# A minibinder for a KdgM family porin

The binder covers the edge of the target's last strand and an adjoining sheet surface rich in arginine and aromatic side chains. The target is an oligogalacturonate-specific porin of the KdgM family, from Enterobacteriaceae. The 77-residue binder pairs its first strand with that edge and lays its largely acidic second helix across the sheet.

Target: MFWLDTTQYWSTYEHGLSAGYDFSKEWKVSGRFRYDMDKATDKSKGYGNDDRNNRRYDVWIDYRPQKTNFQYQLNLVYYNNGYLTWNDGHKNYTASFKVGYKMGSWIPYMSIADYKGVDKTSSNRQIRWRWGLTYTF

Starting binder: GALLRIPISIILDPKGKILPFRNVVLPKDKSKIPPKLLKELEELAEKLRKENAKYGPAAKEEEKEEEEELERDLANQ

In silico complex, binder last:
């Protein structure tokens, strides 16, 4: 399945092309290419001196074994940005792993990521912990 | 169906800086959420969005990723 989208978020126009494939009832792989056109000129927002176009590539691998309530996801993100990113370059990545457990309408989950960081000019990588609760209706 | 998500994201800097993101994420299709509850959730989401804003562009990116993740999960139901 393929789809296209465009979203405006603040000064950024994001154009996405996505695809997904179910290998089985338990395994799904999906991906997205996103092209961001950032028109911000305000240096205080961390975008540098000029508007920059950014490229982002996502891959997701979802595993939902039929005999358990556990749900797993691996997400890999690659950035190729027009302005500097972490690690003193125009390229960066994030790799994350999520585990959820279905308890009826509730799905508590936790994830950990090797994260690109919040400061685009820093070479330091950060760890992102995330946990939460998904409720289904 | 519809999904509601309440994520807490903690970003840990090796130098000890902690950037805790708290959010309430609602589906794009809100028609199945009771109106009174929807109002309370939207008010809470806006309050948290304002608190997260102090983290700059990282907050915007995290909020967007949480919204996309919810819609992906809903599509996988």
């Amino acid at each position: 399945m393929f789809w296209l989208d465009t979203t405006q978020y603040w000064s950024t126009y994001e154009h996405g092309l996505s695809a997904g494939y179910d290998f089985s009832k338990e395994w799904k792989v999906s991906g997205r290419f996103r092209y961001d056109m950032d028109k911000a000129t305000d240096k205080s927002k961390g975008y540098g001196n000029d508007d920059r176009n950014n490229r982002r590539y996502d891959v997701w691998i979802d595993y939902r074994p039929q005999k358990t309530n556990f749900q797993y996801q691996l997400n890999l993100v690659y950035y190729n940005n027009g302005y500097l990113t972490w690690n003193d370059g125009h390229k960066n990545y994030t790799a994350s792993f999520k585990v959820g457990y279905k308890m009826g309408s509730w799905i508590p989950y936790m994830s950990i990521a090797d994260y690109k960081g919040v400061d685009k000019t820093s070479s330091n990588r950060q760890i992102r912990w995330r946990w939460g609760l998904t409720y289904t209706f | 169906g519809a999904l509601l998500r309440i994520p807490i994201s903690i970003i840990l800097d090796p130098k000890g800086k902690i950037l805790p993101f708290r959010n309430v994420v609602l589906p794009k299709d809100k028609s199945k959420i009771p109106p009174k509850l929807l109002k309370e959730l939207e008010e809470l989401a806006e309050k948290l969005r304002k608190e997260n804003a102090k983290y700059g562009p990282a907050a915007k990116e995290e909020e967007k990723e949480e919204e996309e993740e919810l819609e992906r999960d809903l599509a996988n139901q």

All structures and binding changes here are computed predictions, not observations. Each variant is made from the incumbent, the best design so far, and its substitutions carry forward only if it becomes the new incumbent.

1. K64E reverses the charge of a helix lysine that grazes target Thr7 and Glu14. This binder is predicted to bind about as strongly as the incumbent. The glutamate meets target Tyr9 and forms a salt bridge with Arg34, but repulsion from Glu14 may cancel the gain.

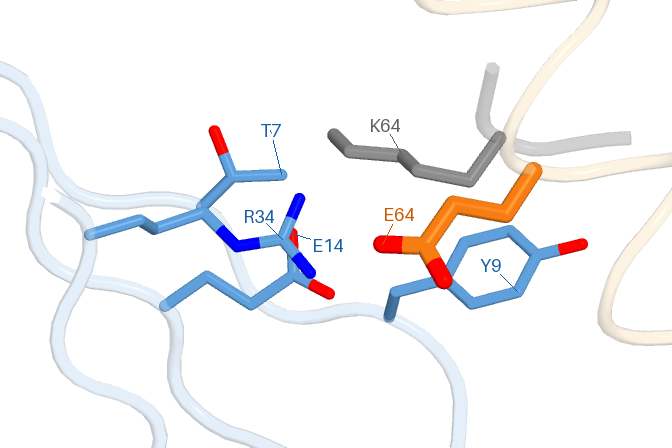
K64E near target Tyr9, Glu14 and Arg34, with the old side chain gray, the new one orange and target residues blue. Each close-up shows one of several predicted models, with close polar atoms joined by dashes; the discussion ignores those that don't recur across predictions.

2. L3F, S9L, K15L and E69W come together. Binder Leu3 rests on target Thr134 and Thr136, Ser9 hydrogen-bonds to target Arg130, Lys15 has no steady partner, and Glu69 pairs with target Lys98 and Arg130. Predicted affinity slips. Binder Leu9 and Trp69 offer only packing, so the lost polar bonds may be responsible.

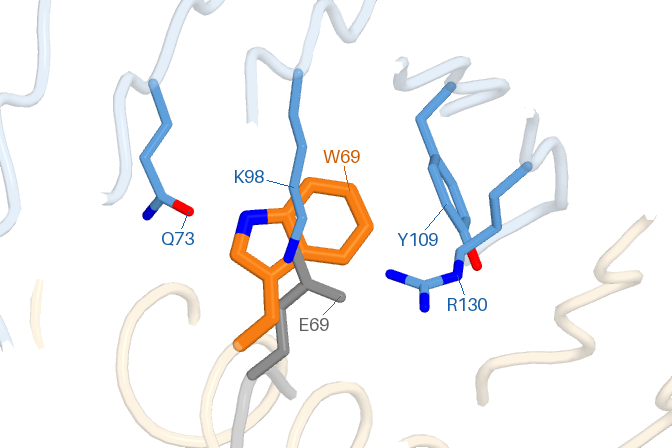
E69W beside target Lys98, Tyr109 and Arg130.

3. L3V and I8V shorten strand residues touching target Thr134, Thr136 and Trp131. They accompany K60L, at target Tyr9 and Trp10, and R72Q, at target Ser30, Trp60 and Asp62. In the model, the variant performs on par with the incumbent. Binder Leu60 disengages and Gln72 keeps only target Trp60; new polar contacts elsewhere on the helix may compensate.

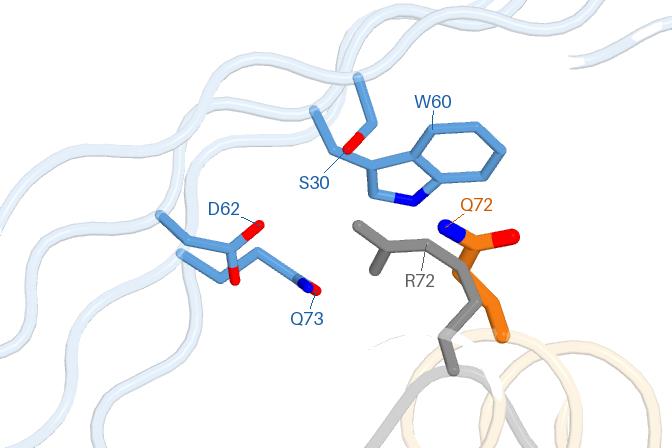
R72Q beside target Ser30, Trp60 and Asp62.

4. P7S replaces a first-strand proline that only brushes target Tyr109, Trp131 and Gly132. Bearing it, the binder is predicted to bind more strongly and becomes the incumbent. The serine lies against target Arg130. It also restores a backbone NH and frees the backbone from the proline ring, which probably suits an extended strand.

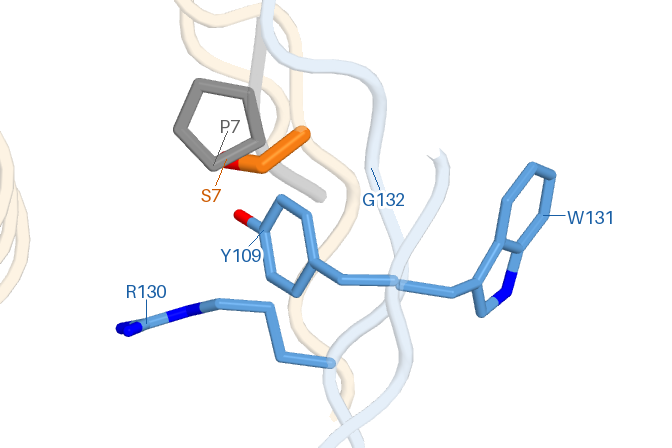
P7S among target Tyr109, Arg130, Trp131 and Gly132.

5. G1H, S9A, E66R and R72L alter a glycine near target Phe137, the serine and glutamate bonded to target Arg130, and the arginine bonded to target Ser30 and Asp62. The computed effect on binding is a large reduction. Binder Arg66 brings positive charge close to target Arg128 and Arg130, while Ala9 and Leu72 give up polar bonds. Repulsion and lost bonds plausibly both contribute.

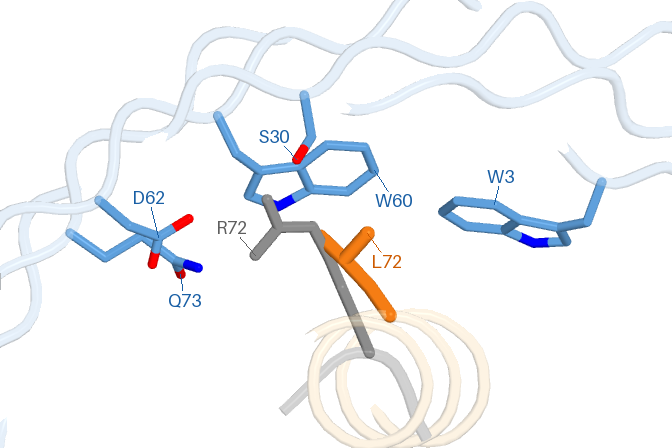
R72L beside target Ser30, Trp60 and Asp62.

6. S7L and L19M change residues lying against target Arg130 and Val118, respectively. This binder is predicted to bind far more weakly than the incumbent. Its Leu7 finds no steady contact, and Met19 instead meets target Trp129, Arg130 and Trp131. That relocation suggests a shifted binding arrangement, which either substitution could cause.

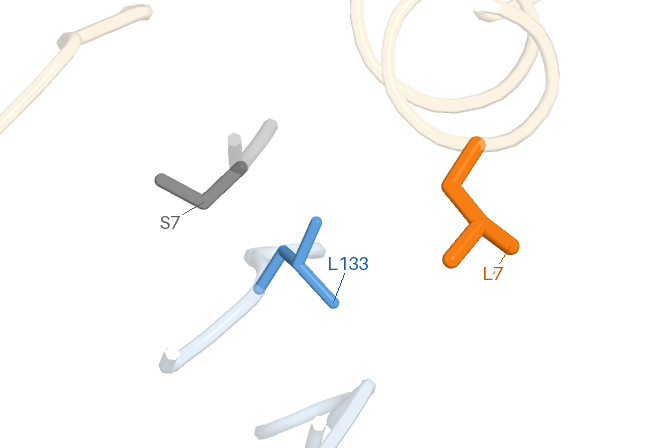
S7L near target Leu133, with the old binder overlaid on the new pose.

7. I6N and I10L, whose backbones pair with target Leu133 and Trp129, accompany E62Y and E68Q. Binder Glu62 bridges to target Arg128 and Arg130, and Glu68 to target Arg32 and Arg34. Where these substitutions are made, modelled affinity slips. Strand pairing survives, but binder Tyr62 and Gln68 offer only neutral contacts, probably a poorer match for clustered arginines.

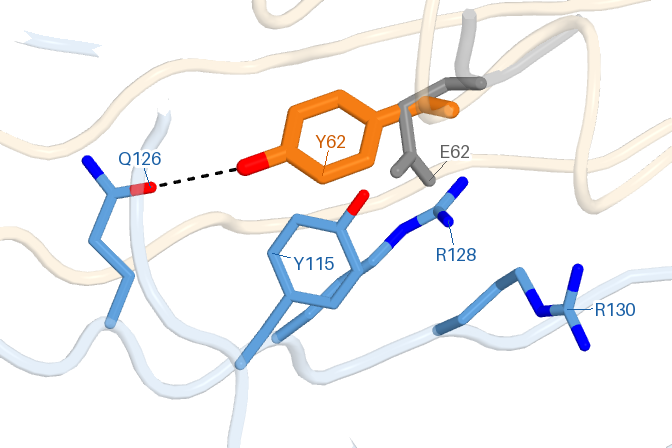
E62Y among target Tyr115, Gln126, Arg128 and Arg130.

8. L4I changes a leucine against target Tyr135 and Phe137, and R72Y replaces the arginine at target Ser30, Trp60 and Asp62. The variant is predicted to perform better and becomes the incumbent. Binder Ile4 keeps the leucine's contacts, while Tyr72 fits against all of the arginine's partners and hydrogen-bonds to target Ser30 and Asp62. A ring with a polar tip seems to suit this mixed patch, though neither substitution is tested alone.

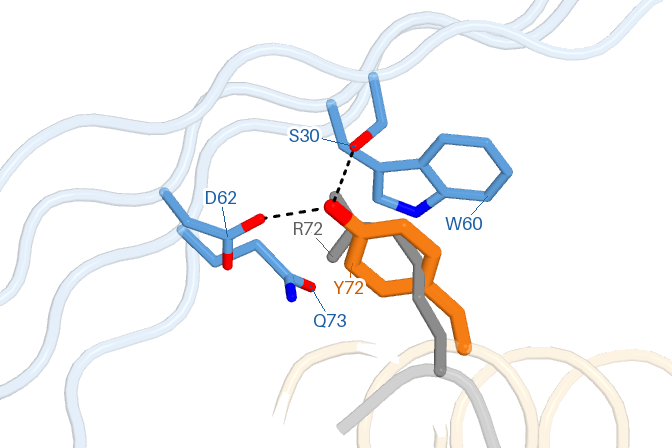
R72Y beside target Ser30, Trp60 and Asp62.

9. A2E, I10M, E66Q and Q77E alter residues touching target Phe137, Trp131 and Arg130, respectively, and a scarcely engaged terminus. Bearing them, the binder is expected to bind with essentially unchanged strength. Strand pairing holds, and binder Gln66 stays against target Arg130 without a salt bridge, suggesting that this bridge is dispensable.

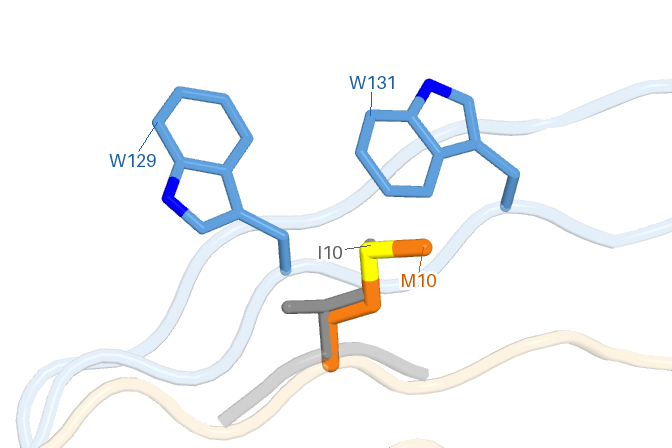
I10M beside target Trp129 and Trp131.

10. A2H, K64Q, E66I and Q77D change the alanine on target Phe137, the lysine now paired with target Glu14, the glutamate paired with target Arg130, and the terminus. The predicted effect on binding is a reduction. Binder Gln64 and Ile66 keep those partners but lose the salt bridges. Other variants tolerate losing each bridge, so the contacts leave the result unexplained.

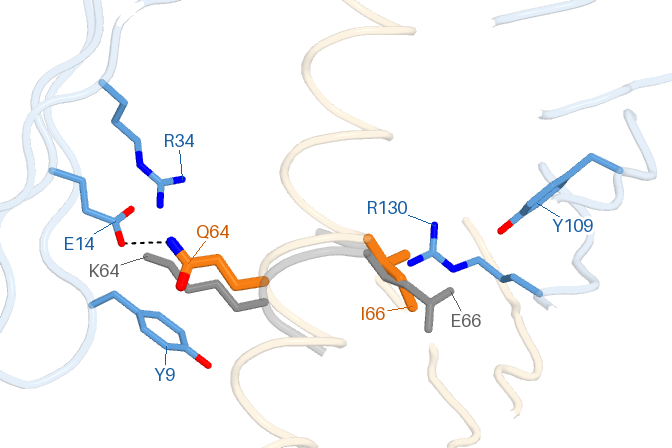
K64Q and E66I with target Tyr9, Glu14 and Arg130.

11. I11Y enlarges a strand residue nestled against target Tyr115, Gln126 and Arg128. This binder is modelled to bind about as strongly as the incumbent. The tyrosine exchanges target Gln126 for Val118, apparently an even trade.

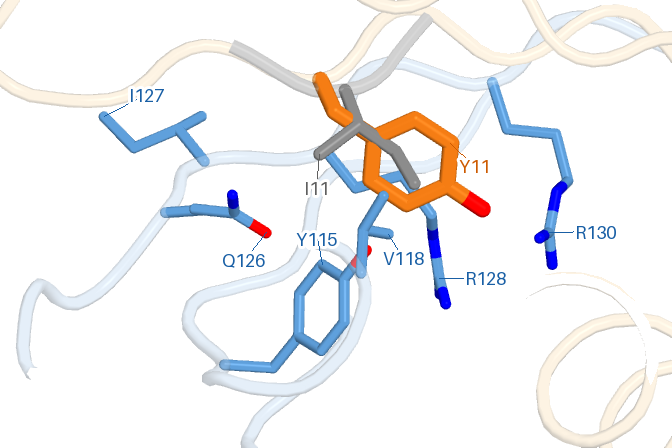
I11Y among target Tyr115, Val118, Gln126 and Arg128.

12. K60E, E62L, K64Q and D73S all fall in the second helix. Binder Lys60 skims target Tyr9 and Trp10, Glu62 pairs with target Arg128 and Arg130, Lys64 with target Glu14, and Asp73 with target Lys98. Predicted affinity falls sharply. Binder Leu62 puts a hydrocarbon against target Tyr115 and Arg128, and Ser73 loses contact. Removing acids from this basic surface is a likely cause.

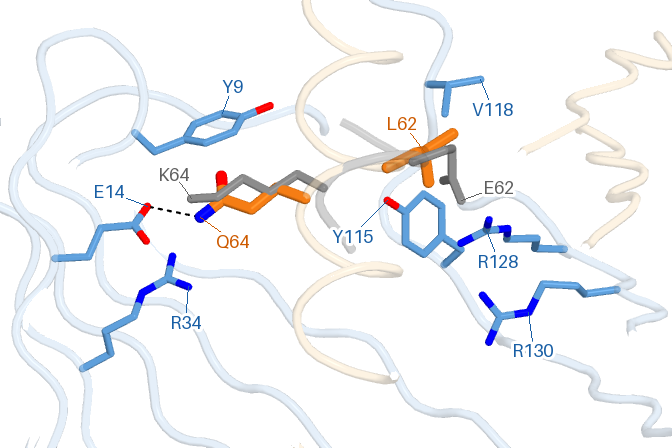
K64Q and E62L with target Glu14, Tyr115, Arg128 and Arg130.

13. I11Y, at target Tyr115, Gln126 and Arg128, is combined with K60E, at the fringe of target Tyr9 and Trp10. The variant's computed performance is on par with the incumbent's. The tyrosine again reaches target Val118, while the glutamate has no steady partner, suggesting that binder position 60 contributes little.

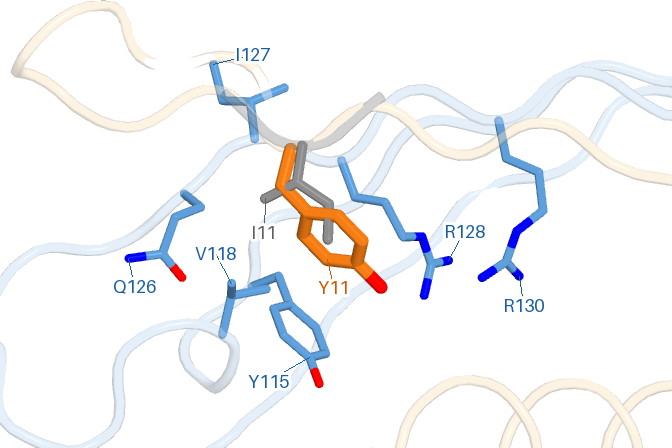
I11Y beside target Tyr115, Val118 and Arg128.

14. K60E and E66M replace that same peripheral lysine and a glutamate bridged to target Arg130. Bearing both, the binder has about the same predicted binding strength. Its Glu60 touches target Trp10 and Met66 lies along target Arg130. As with glutamine, a flexible neutral side chain seems sufficient at 66.

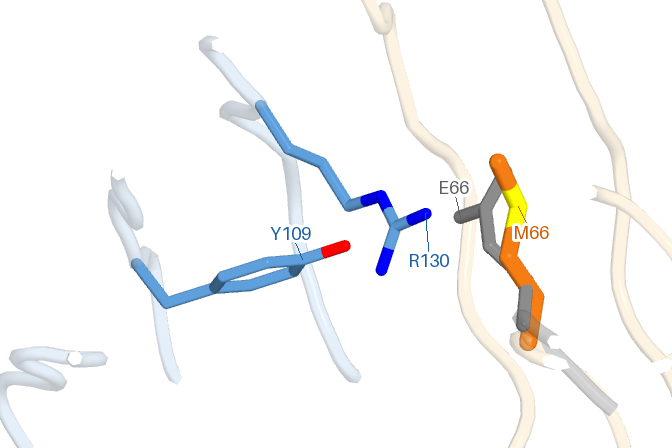
E66M beside target Tyr109 and Arg130.

15. L3R replaces the leucine resting on target Thr134 and Thr136. The modelled effect on binding is a reduction. The arginine keeps both contacts and adds a hydrogen bond to Thr136, but neighbouring binder Ala2 loses its packing against target Phe137. The new bond may not repay that loss and the cost of partly desolvating a charge.

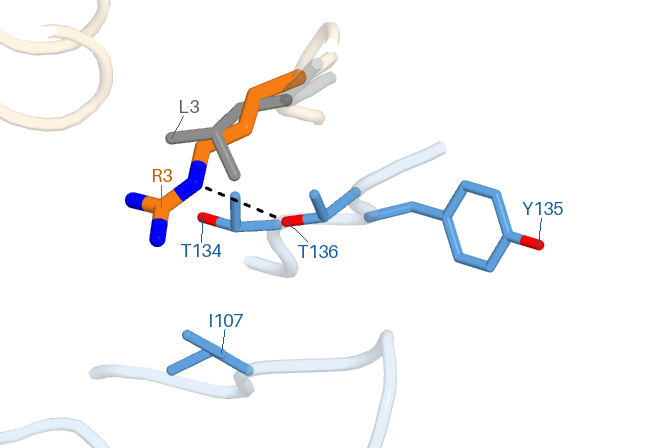
L3R beside target Thr134, Tyr135 and Thr136.

16. I11Y, A58V, E62D and K64E come together. Binder Ile11 contacts target Tyr115, Gln126 and Arg128, Ala58 hardly reaches target Val118, Glu62 pairs with target Arg128 and Arg130, and Lys64 with target Glu14. This binder is predicted to bind more strongly and becomes the incumbent. Its Tyr11 and Val58 both meet target Val118, Asp62 keeps the bridge to target Arg130, and Glu64 hydrogen-bonds to target Tyr9. I11Y and K64E are each neutral alone in earlier variants, so the gain may come from the other substitutions or from the combination.

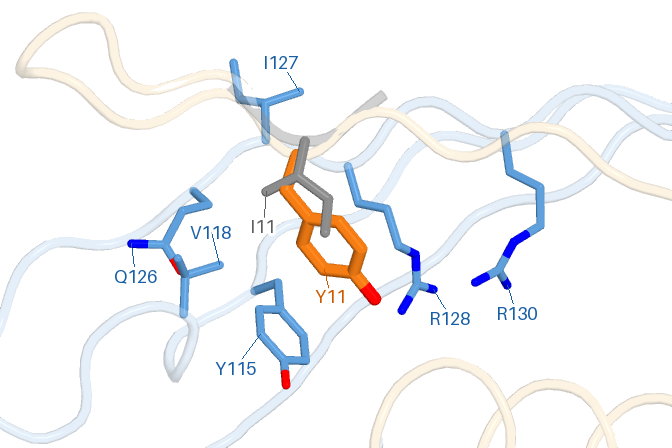
I11Y with target Tyr115, Val118, Gln126 and Arg128.

17. E64P replaces the helix glutamate hydrogen-bonded to target Tyr9. Where it is made, predicted affinity drops steeply. The proline scarcely reaches Tyr9, and binder Tyr11 and Leu19 leave target Val118. Lacking a backbone NH, proline probably distorts the helix and disturbs packing well beyond its own site.

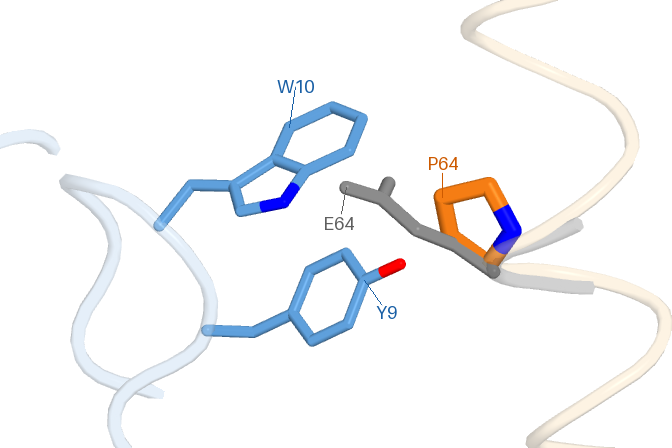
E64P near target Tyr9 and Trp10.

The best design is variant 16, which carries L4I, P7S, I11Y, A58V, E62D, K64E and R72Y. It is predicted to bind far better than the starting design, and its interface is modelled with confidence.

Final binder: GALIRISISIYLDPKGKILPFRNVVLPKDKSKIPPKLLKELEELAEKLRKENAKYGPVAKEDEEEEEEELEYDLANQ

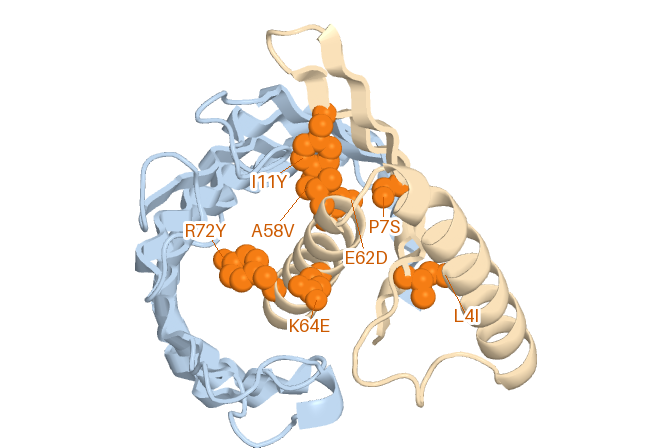
The final complex, with the target pale blue, the binder pale orange and side chains that differ from the start as orange spheres.

The predictions favor a binder whose even-numbered residues from 2 to 12 pair through the backbone with the target strand from Phe137 back to Ile127. Along the binder strand, they favor leucine or valine at 3, aliphatic side chains at 4 and 10, and serine over proline at 7. Tyrosine at 11 and valine at 58 suit the patch around target Val118, and tyrosine at 72 suits target Ser30, Trp60 and Asp62, although each of these appears in an improved design only alongside other substitutions.

On the binder's second helix, the predictions favor acids at 62, 68, 69 and 73, facing the target's arginines and Lys98, an inference also drawn from combined substitutions. Position 60 is permissive, and 66 accepts glutamate, glutamine or methionine. The clearest things to avoid are proline at 64 and arginine at 3. With less certainty, the predictions also disfavor positive charge at 66, a neutral residue at 62, and leucine at 7 together with methionine at 19.